The target is the MJ1316 RNA cyclic group end recognition domain-containing protein from Euryarchaeota, and the sequence used here may be one domain of it.

Target sequence: MRKSRALILRMYHDPGYRFADVGICYINRGAPGDLSCIGGDRILRLDRYYIEIASEKGTTPIPYHRVIRICYRGEVVWERGNPGKSGSCSP

The site considered here brings together strand, loop and helix residues of the target. R45, Y50, E52, T59, T60, P61 and P63 lie in strands, D47, R48 and Y49 in loops, and H65 and R66 in a helix. It is a mixed surface: tyrosine rings and prolines offer flat, largely nonpolar area, while D47 and E52 carry negative charge and R45, R48 and R66 positive charge. A binder therefore has both greasy and charged features to satisfy within a small space.

The binder is a minibinder of 86 residues, built from helices joined by short loops.

Starting design: QSFEELLEELKEYPNIVRVLRRIEERKLRKGEDVDALVHFARKLRDASKIKSEKERKKAMKQALRNLIAFEPDFEPELRKLIEELN

Predicted starting complex, target first:
């Protein structure tokens, strides 16, 4: 199981987290900096291989391998590939 | 449930079966496992069993779009399958 999925599932199921305060940043070609961030309130479902988010024309799948950063209340709690580098919770 | 059993349940959609087999073949050539492909095939098989034709087509098109996100190299073939479901 991908570390990003495991953490998102923990935040979803643990009553100590308010899921609406979770932030997910993912690779999105065409967006500014090829990066998009969304709040947990936009997440409709956590499938085995992708996050399903609401979009204007239906739903958009985000594979867990495209998630590069997970935030909680504006603080980075997980980041892929660069443990000594601190990213931003906004694009 | 095996990939072959899932494809047998999708046999009414031969073009879909053909594309799923092509994805499997590419993964095997690249030394990649097929666990994710089996998962997407199961979702597609479940969608194919919906009794309402309108809802079945909608669910099958969404399952194919979800597979595109995971298999971008097959986007042209998968979008053609989506068009064939219209």
């Amino acid at each position: 199981m991908r570390k990003s999925r495991a953490l998102i599932l923990r935040m979803y199921h643990d009553p100590g987290y308010r899921f609406a305060d979770v932030g997910i940043c993912y690779i999105n070609r065409g967006a500014p900096g090829d990066l998009s961030c969304i709040g947990g309130d936009r997440i409709l479902r956590l499938d085995r291989y992708y996050i399903e988010i609401a979009s204007e024309k239906g739903t958009t799948p985000i594979p867990y391998h495209r998630v590069i950063r997970i935030c909680y209340r504006g603080e980075v709690v997980w980041e892929r590939g660069n443990p000594g580098k601190s990213g931003s919770c906004s694009p | 449930q095996s990939f072959e059993e899932l494809l047998e349940e999708l046999k009414e959609y031969p073009n879909i079966v053909r594309v799923l087999r092509r994805i499997e073949e590419r993964k095997l050539r690249k030394g990649e496992d097929v666990d994710a492909l089996v998962h997407f095939a199961r979702k597609l098989r479940d969608a194919s069993k919906i009794k309402s034709e309108k809802e079945r087509k909608k669910a099958m098109k969404q399952a194919l779009r979800n597979l595109i996100a995971f298999e971008p190299d097959f986007e042209p073939e998968l979008r053609k399958l989506i068009e064939e479901l219209n």

The structures and the outcomes below were all computed: a structure prediction model's interface score, not a laboratory assay, decided how each variant was ranked. Whether any of these designs binds in reality is unknown. For the starting design, the model gave no placement on the target that could be trusted, so its side chains cannot be assigned contacts.

The first variant carried Q to Y at position 62, in helix 4 of the binder. It was inferior by the score, and the starting design remained the best design so far. Tyrosine replaced a polar, flexible amide with a larger aromatic ring that keeps a hydroxyl, a reasonable side chain for a surface with both prolines and polar groups. Yet neither Q62 nor Y62 came with a trustworthy placement, so there are no contacts to compare and the drop is unexplained.

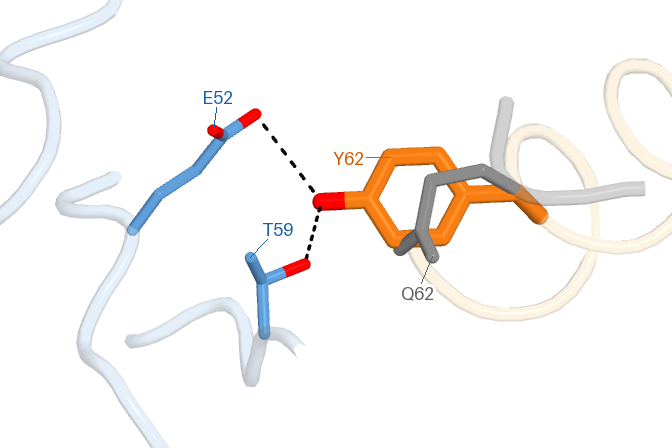
Close-up of Q to Y at position 62, with the old side chain in gray, the new one in orange and target residues E52 and T59 in blue. In every panel, a dashed line is a polar contact in that particular model; the text counts only contacts that most of the models share.

The next variant joined Q to Y at position 62 with N to I at position 66, one helical turn further along helix 4. It was superior by the score and became the best design so far. The model now placed the binder with confidence: Y62 hydrogen-bonded to the target's E52 and lay against T59 and P61, while I66 sat against Y50 and P61. Swapping a polar amide for a branched hydrocarbon probably suited the nonpolar faces of that tyrosine and proline. Y62 without I66 had not been enough, but I66 was not tested without Y62, so the gain belongs to the pair.

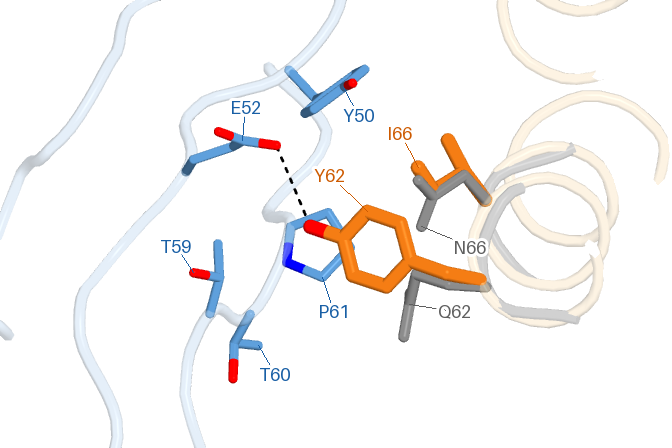
Close-up of Q to Y at position 62 and N to I at position 66, the old binder laid onto the new pose, with target residues Y50, E52, T59, T60 and P61.

F to L at position 70, again in helix 4, was the next substitution. The variant was far inferior by the score and was not kept. In the best design so far, F70 rested against the target's Y49, P63 and H65, a largely aromatic and nonpolar group. With L70 the trusted placement vanished, and those contacts with it. Leucine is still hydrophobic but has no ring, so the loss suggests that greasiness alone did not meet the need here.

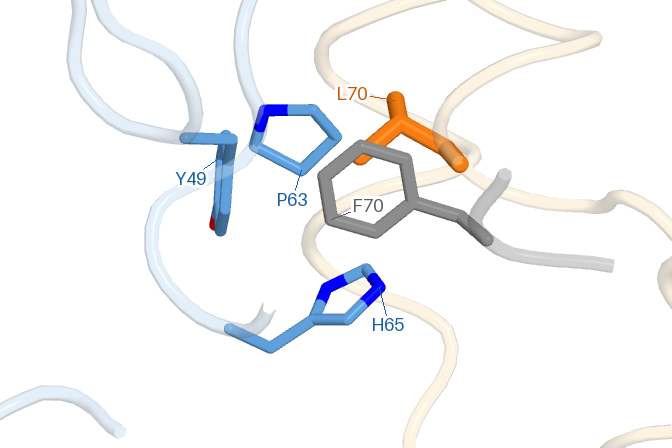
Close-up of F to L at position 70, with target residues Y49, P63 and H65.

The same position was then changed from F to N. This variant too was far inferior by the score, and F70 stayed in place. Asparagine is smaller and polar, and as with leucine the model no longer offered a reliable placement, so the contacts with Y49, P63 and H65 could not be recovered. Both replacements removed the aromatic ring, which is the simplest inference that covers the two results.

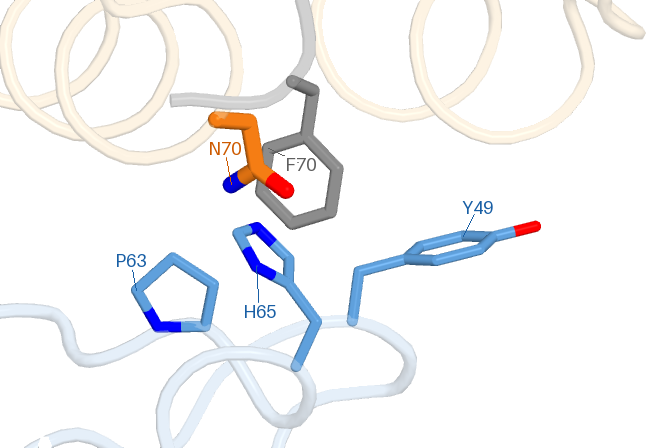
Close-up of F to N at position 70, with target residues Y49, P63 and H65.

Attention moved to helix 3 of the binder, with H to W at position 39. The variant was far inferior by the score, so H39 was retained. H39 had hydrogen-bonded to the target's D47 while lying against Y49, combining a polar and an aromatic contact. W39 brought a much larger ring system, and the confident placement was lost. Tryptophan's bulk may have been too much for the space between the binder and the D47 loop, though without a dependable pose this remains a guess.

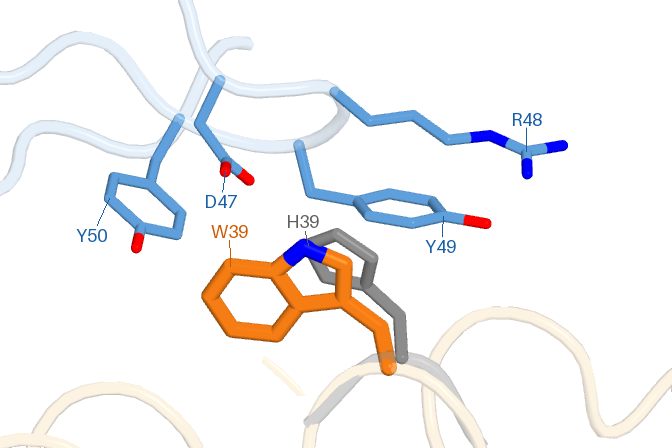
Close-up of H to W at position 39, the variant laid onto the earlier design's pose, with target residues D47, R48, Y49 and Y50.

The following variant paired I to F at position 66 with A to M at position 69, both in helix 4. It was far inferior by the score, and neither substitution was carried forward. Before the change, I66 sat against the target's Y50 and P61, and the backbone of residue 69 hydrogen-bonded to H65. Afterwards no trustworthy placement remained. Both new side chains were larger than the old ones, so crowding is a possible cause, but this variant could not show which of the two was responsible.

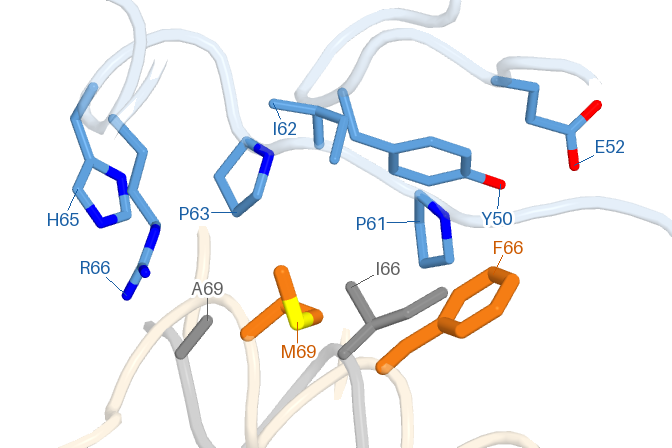
Close-up of I to F at position 66 and A to M at position 69, with target residues Y50, E52, P61, I62, P63, H65 and R66.

A to V at position 63, also in helix 4, came next. It was superior by the score, and V63 joined Y62 and I66 in the best design so far. Neither the alanine nor the valine had a lasting contact with the target, so the interface does not account for the improvement. Valine is larger and more hydrophobic than alanine, and it may have helped the binder's own packing, but the contacts neither support nor exclude that.

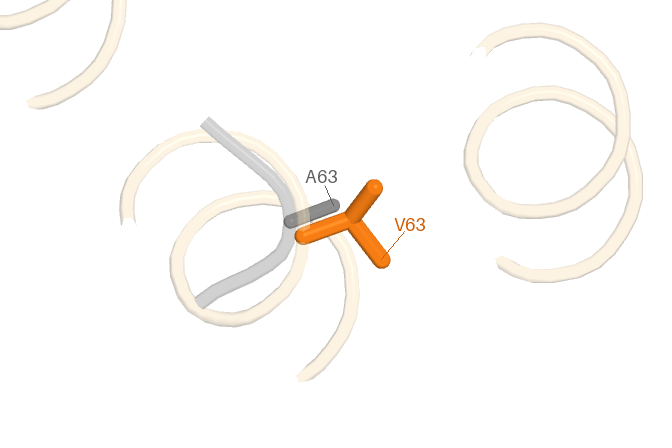
Close-up of A to V at position 63, where no target residue is close enough to be drawn.

A to M at position 69 was then tried as a single substitution. The variant was superior by the score and became the best design so far, with M69 carried forward. The backbone hydrogen bond from residue 69 to the target's H65 was no longer present; in its place, the methionine side chain lay against P61 and P63. A long, flexible, nonpolar side chain plausibly covers two prolines better than alanine's single methyl. The result also shifts suspicion for the earlier double variant towards F66, although that pair was tested before V63 was present.

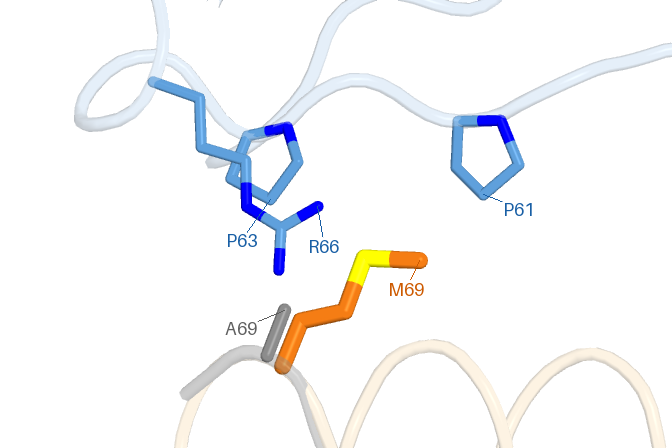
Close-up of A to M at position 69, with target residues P61, P63 and R66.

Y to F at position 62 changed very little in shape, removing only the hydroxyl. The variant was inferior by the score, and Y62 was kept. In the best design so far, Y62 hydrogen-bonded to both E52 and T59 of the target and lay against P61. F62 held on to P61 but made neither hydrogen bond. Since the ring remained, the lost polar contacts are the likely reason for the expected reduction in affinity.

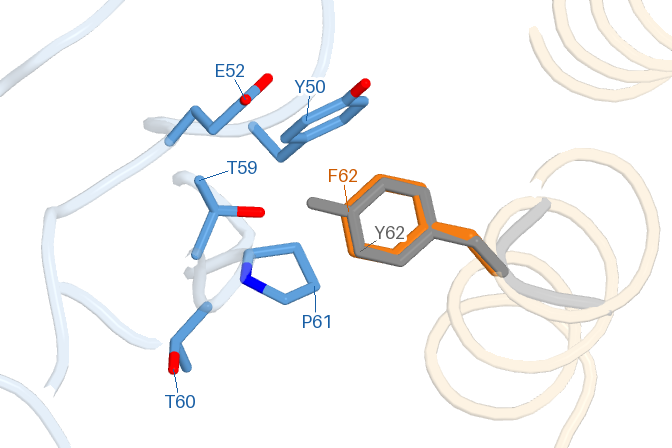
Close-up of Y to F at position 62, with target residues Y50, E52, T59, T60 and P61.

At position 43, in helix 3, K was replaced by R. The variant was inferior by the score, so K43 stayed. Lysine had formed a salt bridge with the target's D47 and lain against Y50, with the like charge of R45 nearby. Arginine preserved the salt bridge and the proximity to R45, but exchanged its packing against Y50 for a hydrogen bond to that residue. The positive charge was conserved, so charge alone does not explain the drop; the lost packing may have contributed, but the contacts leave the matter open.

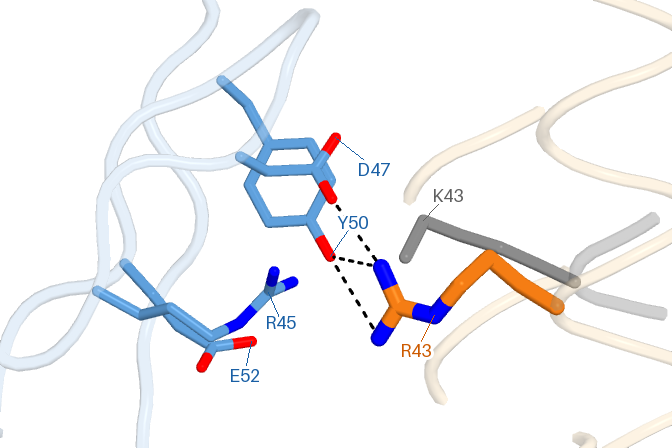
Close-up of K to R at position 43, with target residues R45, D47, Y50 and E52.

P to K at position 76, in helix 5, put a charged, flexible side chain where a rigid one had been. The variant was level with the best design so far by the score, and P76 was retained. Neither residue had a lasting contact with the target. With the position away from the interface, an unchanged expected affinity is unsurprising.

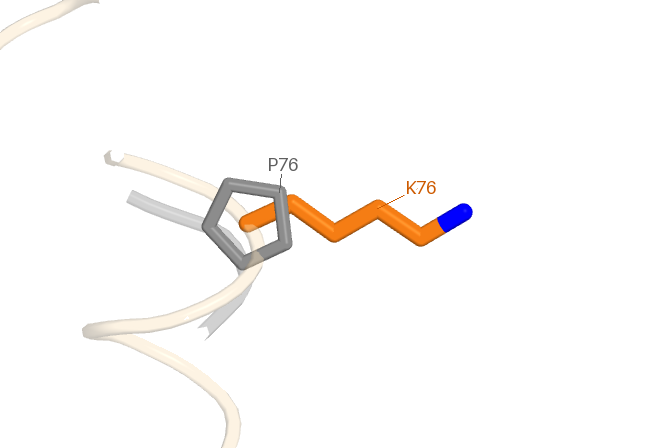
Close-up of P to K at position 76, where no target residue is close enough to be drawn.

A to P at position 36, in helix 3, was the next substitution. By the score it made essentially no difference, and A36 was kept. Both residues rested against the target's Y49. The variant also showed new contacts from its neighbor: D35 of the binder formed a salt bridge with R48 and a hydrogen bond to Y49. These look favorable on paper, since D35 and R48 have opposite charges, yet they brought no computed gain, and the contacts do not say what offset them.

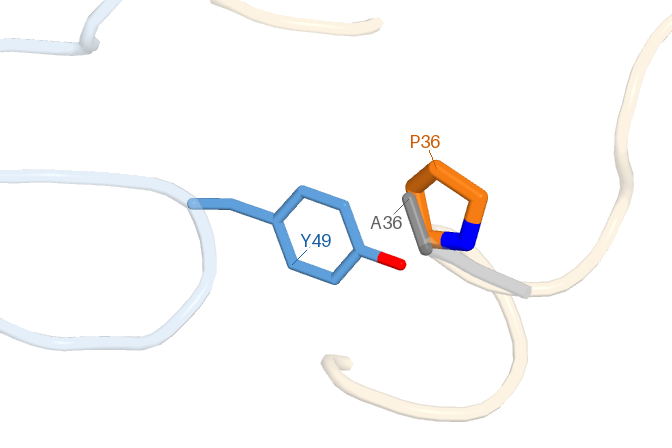
Close-up of A to P at position 36, with target residue Y49.

E to K at position 53, in helix 4, reversed the charge of the side chain. The variant was on a par with the best design so far, which stayed as it was. Neither E53 nor K53 had a steady contact with the target. The charge reversal apparently took place too far from the site to matter to the prediction.

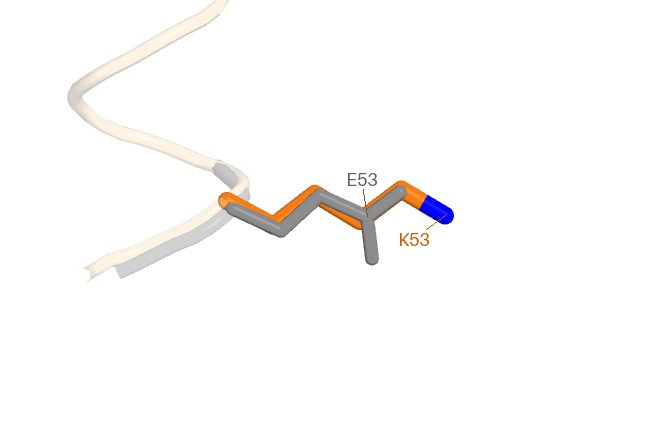
Close-up of E to K at position 53, where no target residue is close enough to be drawn.

Position 69 was revisited with M to R. This variant was far inferior by the score, and M69 remained. Methionine had covered both P61 and P63 of the target. Arginine still lay against P63, but it lost P61 and brought its positive charge close to that of R66. Less nonpolar cover together with like charges in proximity probably explains the expected loss of affinity.

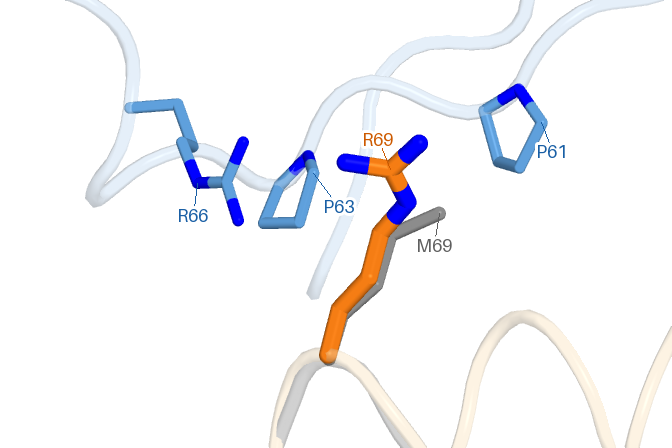
Close-up of M to R at position 69, with target residues P61, P63 and R66.

I to L at position 50, in a loop of the binder, exchanged one hydrocarbon side chain for another of the same size. The score barely distinguished the variant from the best design so far, and I50 was kept. Neither residue had a steady contact with the target, and the chemistry was nearly unchanged, so there was little reason for the prediction to move.

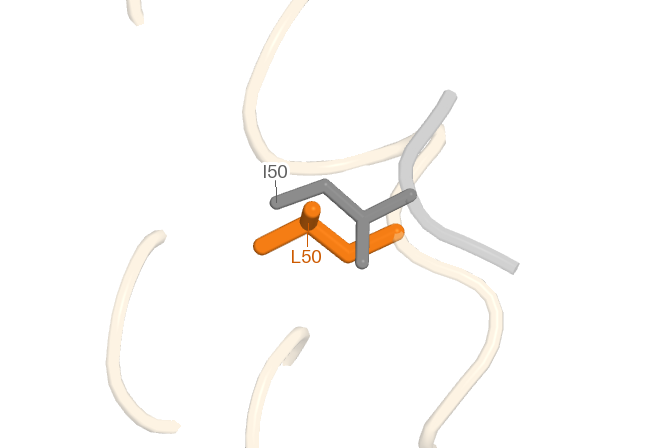
Close-up of I to L at position 50, where no target residue is close enough to be drawn.

Position 62 was tested again, now with Y to E. The variant was inferior by the score, and Y62 stayed in the best design so far. The tyrosine's hydrogen bonds to E52 and T59 and its contact with P61 all disappeared, and E62 formed no lasting contact of its own. Elsewhere, K43 no longer lay against Y50. Glutamate has no aromatic ring to set against P61, and its negative charge is a poor match for a position that had been facing E52, which is probably why affinity was expected to fall.

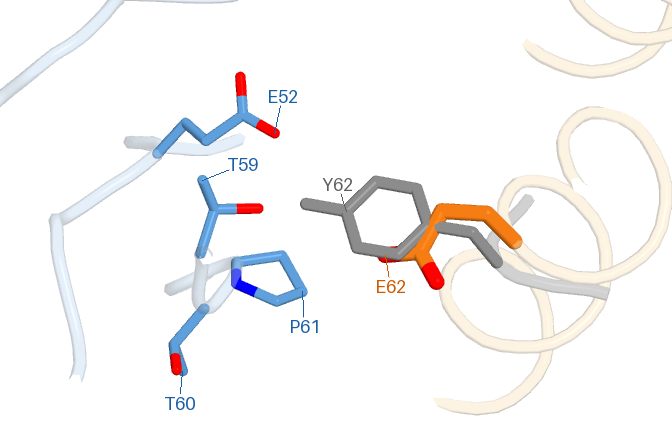
Close-up of Y to E at position 62, with target residues E52, T59, T60 and P61.

A to P at position 36 and I to L at position 50 were then combined. The pair was equivalent to the best design so far by the score, and neither substitution was adopted. P36 again rested against the target's Y49, L50 again had no lasting contact, and D35 once more formed a salt bridge with R48 and a hydrogen bond to Y49. Each substitution had been neutral by itself, and the two showed no sign of reinforcing each other.

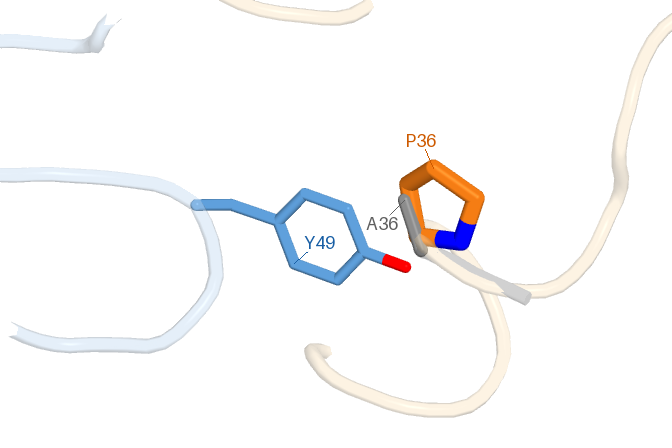
Close-up of A to P at position 36 in the variant that also carried I to L at position 50, with target residue Y49.

H to E at position 39 returned to the residue beside D47. The variant was about equal to the best design so far by the score, and H39 was retained. E39 still lay against the target's Y49, but the hydrogen bond to D47 gave way to two negative charges close together. Y62 also lost its hydrogen bond to T59. Those changes would suggest a penalty, but none was predicted, and the contacts do not explain why.

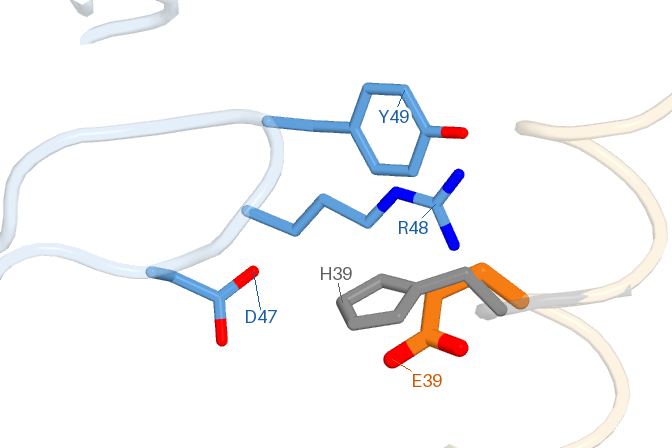
Close-up of H to E at position 39, with target residues D47, R48 and Y49.

The overall best was the variant that had gained M69, which carried four substitutions relative to the starting design: Q to Y at position 62, A to V at position 63, N to I at position 66 and A to M at position 69. It was far superior to the start by the score, and its placement on the target was predicted with confidence.

Final design: QSFEELLEELKEYPNIVRVLRRIEERKLRKGEDVDALVHFARKLRDASKIKSEKERKKAMKYVLRILIMFEPDFEPELRKLIEELN

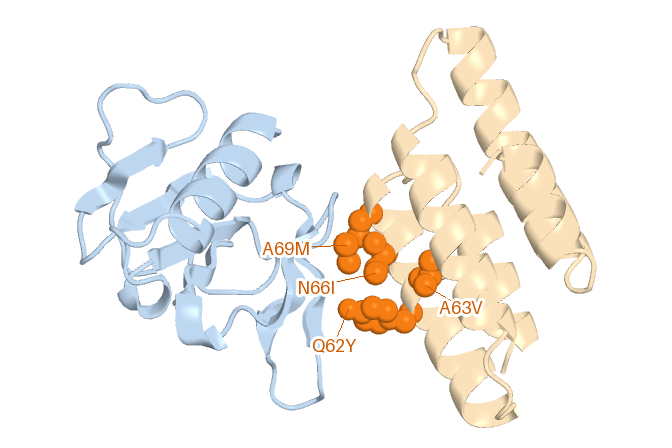
The whole final complex, with the target in pale blue, the binder in pale orange and the side chains that differ from the start as orange spheres.

What this target wants from a binder, as far as the predictions go, is a helix with a mostly nonpolar face and a few well-placed polar groups, supported by a second helix. Helix 4 of the binder carried much of the modelled interface. At position 62, they favor an aromatic ring with a hydroxyl: tyrosine could meet P61 as well as E52 and T59, whereas phenylalanine gave up the hydrogen bonds and glutamate gave up everything. The first variant adds a caution, because Y62 without I66 did not improve the starting design.

At position 66, isoleucine suited Y50 and P61 in the company of Y62. Phenylalanine there is best avoided, though it was only seen alongside M69 and before V63 was present. Position 69 favored a long, uncharged, nonpolar side chain over P61 and P63; arginine, close to R66, was a poor substitute. Position 70 favored phenylalanine against Y49, P63 and H65, and neither leucine nor asparagine could stand in for it. V63 also helped by the score, for reasons the interface does not reveal.

Helix 3 supplied the rest. K43 paired with D47 and lay against Y50, and even the conservative change to arginine was expected to cost affinity. F40 also lay against Y50 in the final model, but no substitution was tried there, so its importance is untested. Position 39 accepted histidine or glutamate, which means the hydrogen bond to D47 was not essential to the score, while bulky tryptophan is best avoided. Position 36, against Y49, tolerated alanine or proline equally.

The broader lesson is to match nonpolar side chains to the tyrosines and prolines, keep the hydroxyl that reaches E52 and T59, and avoid adding positive charge beside R66. Substitutions away from the target, at positions 50, 53 and 76, did little in these predictions, but V63 shows that a position without target contacts can still matter.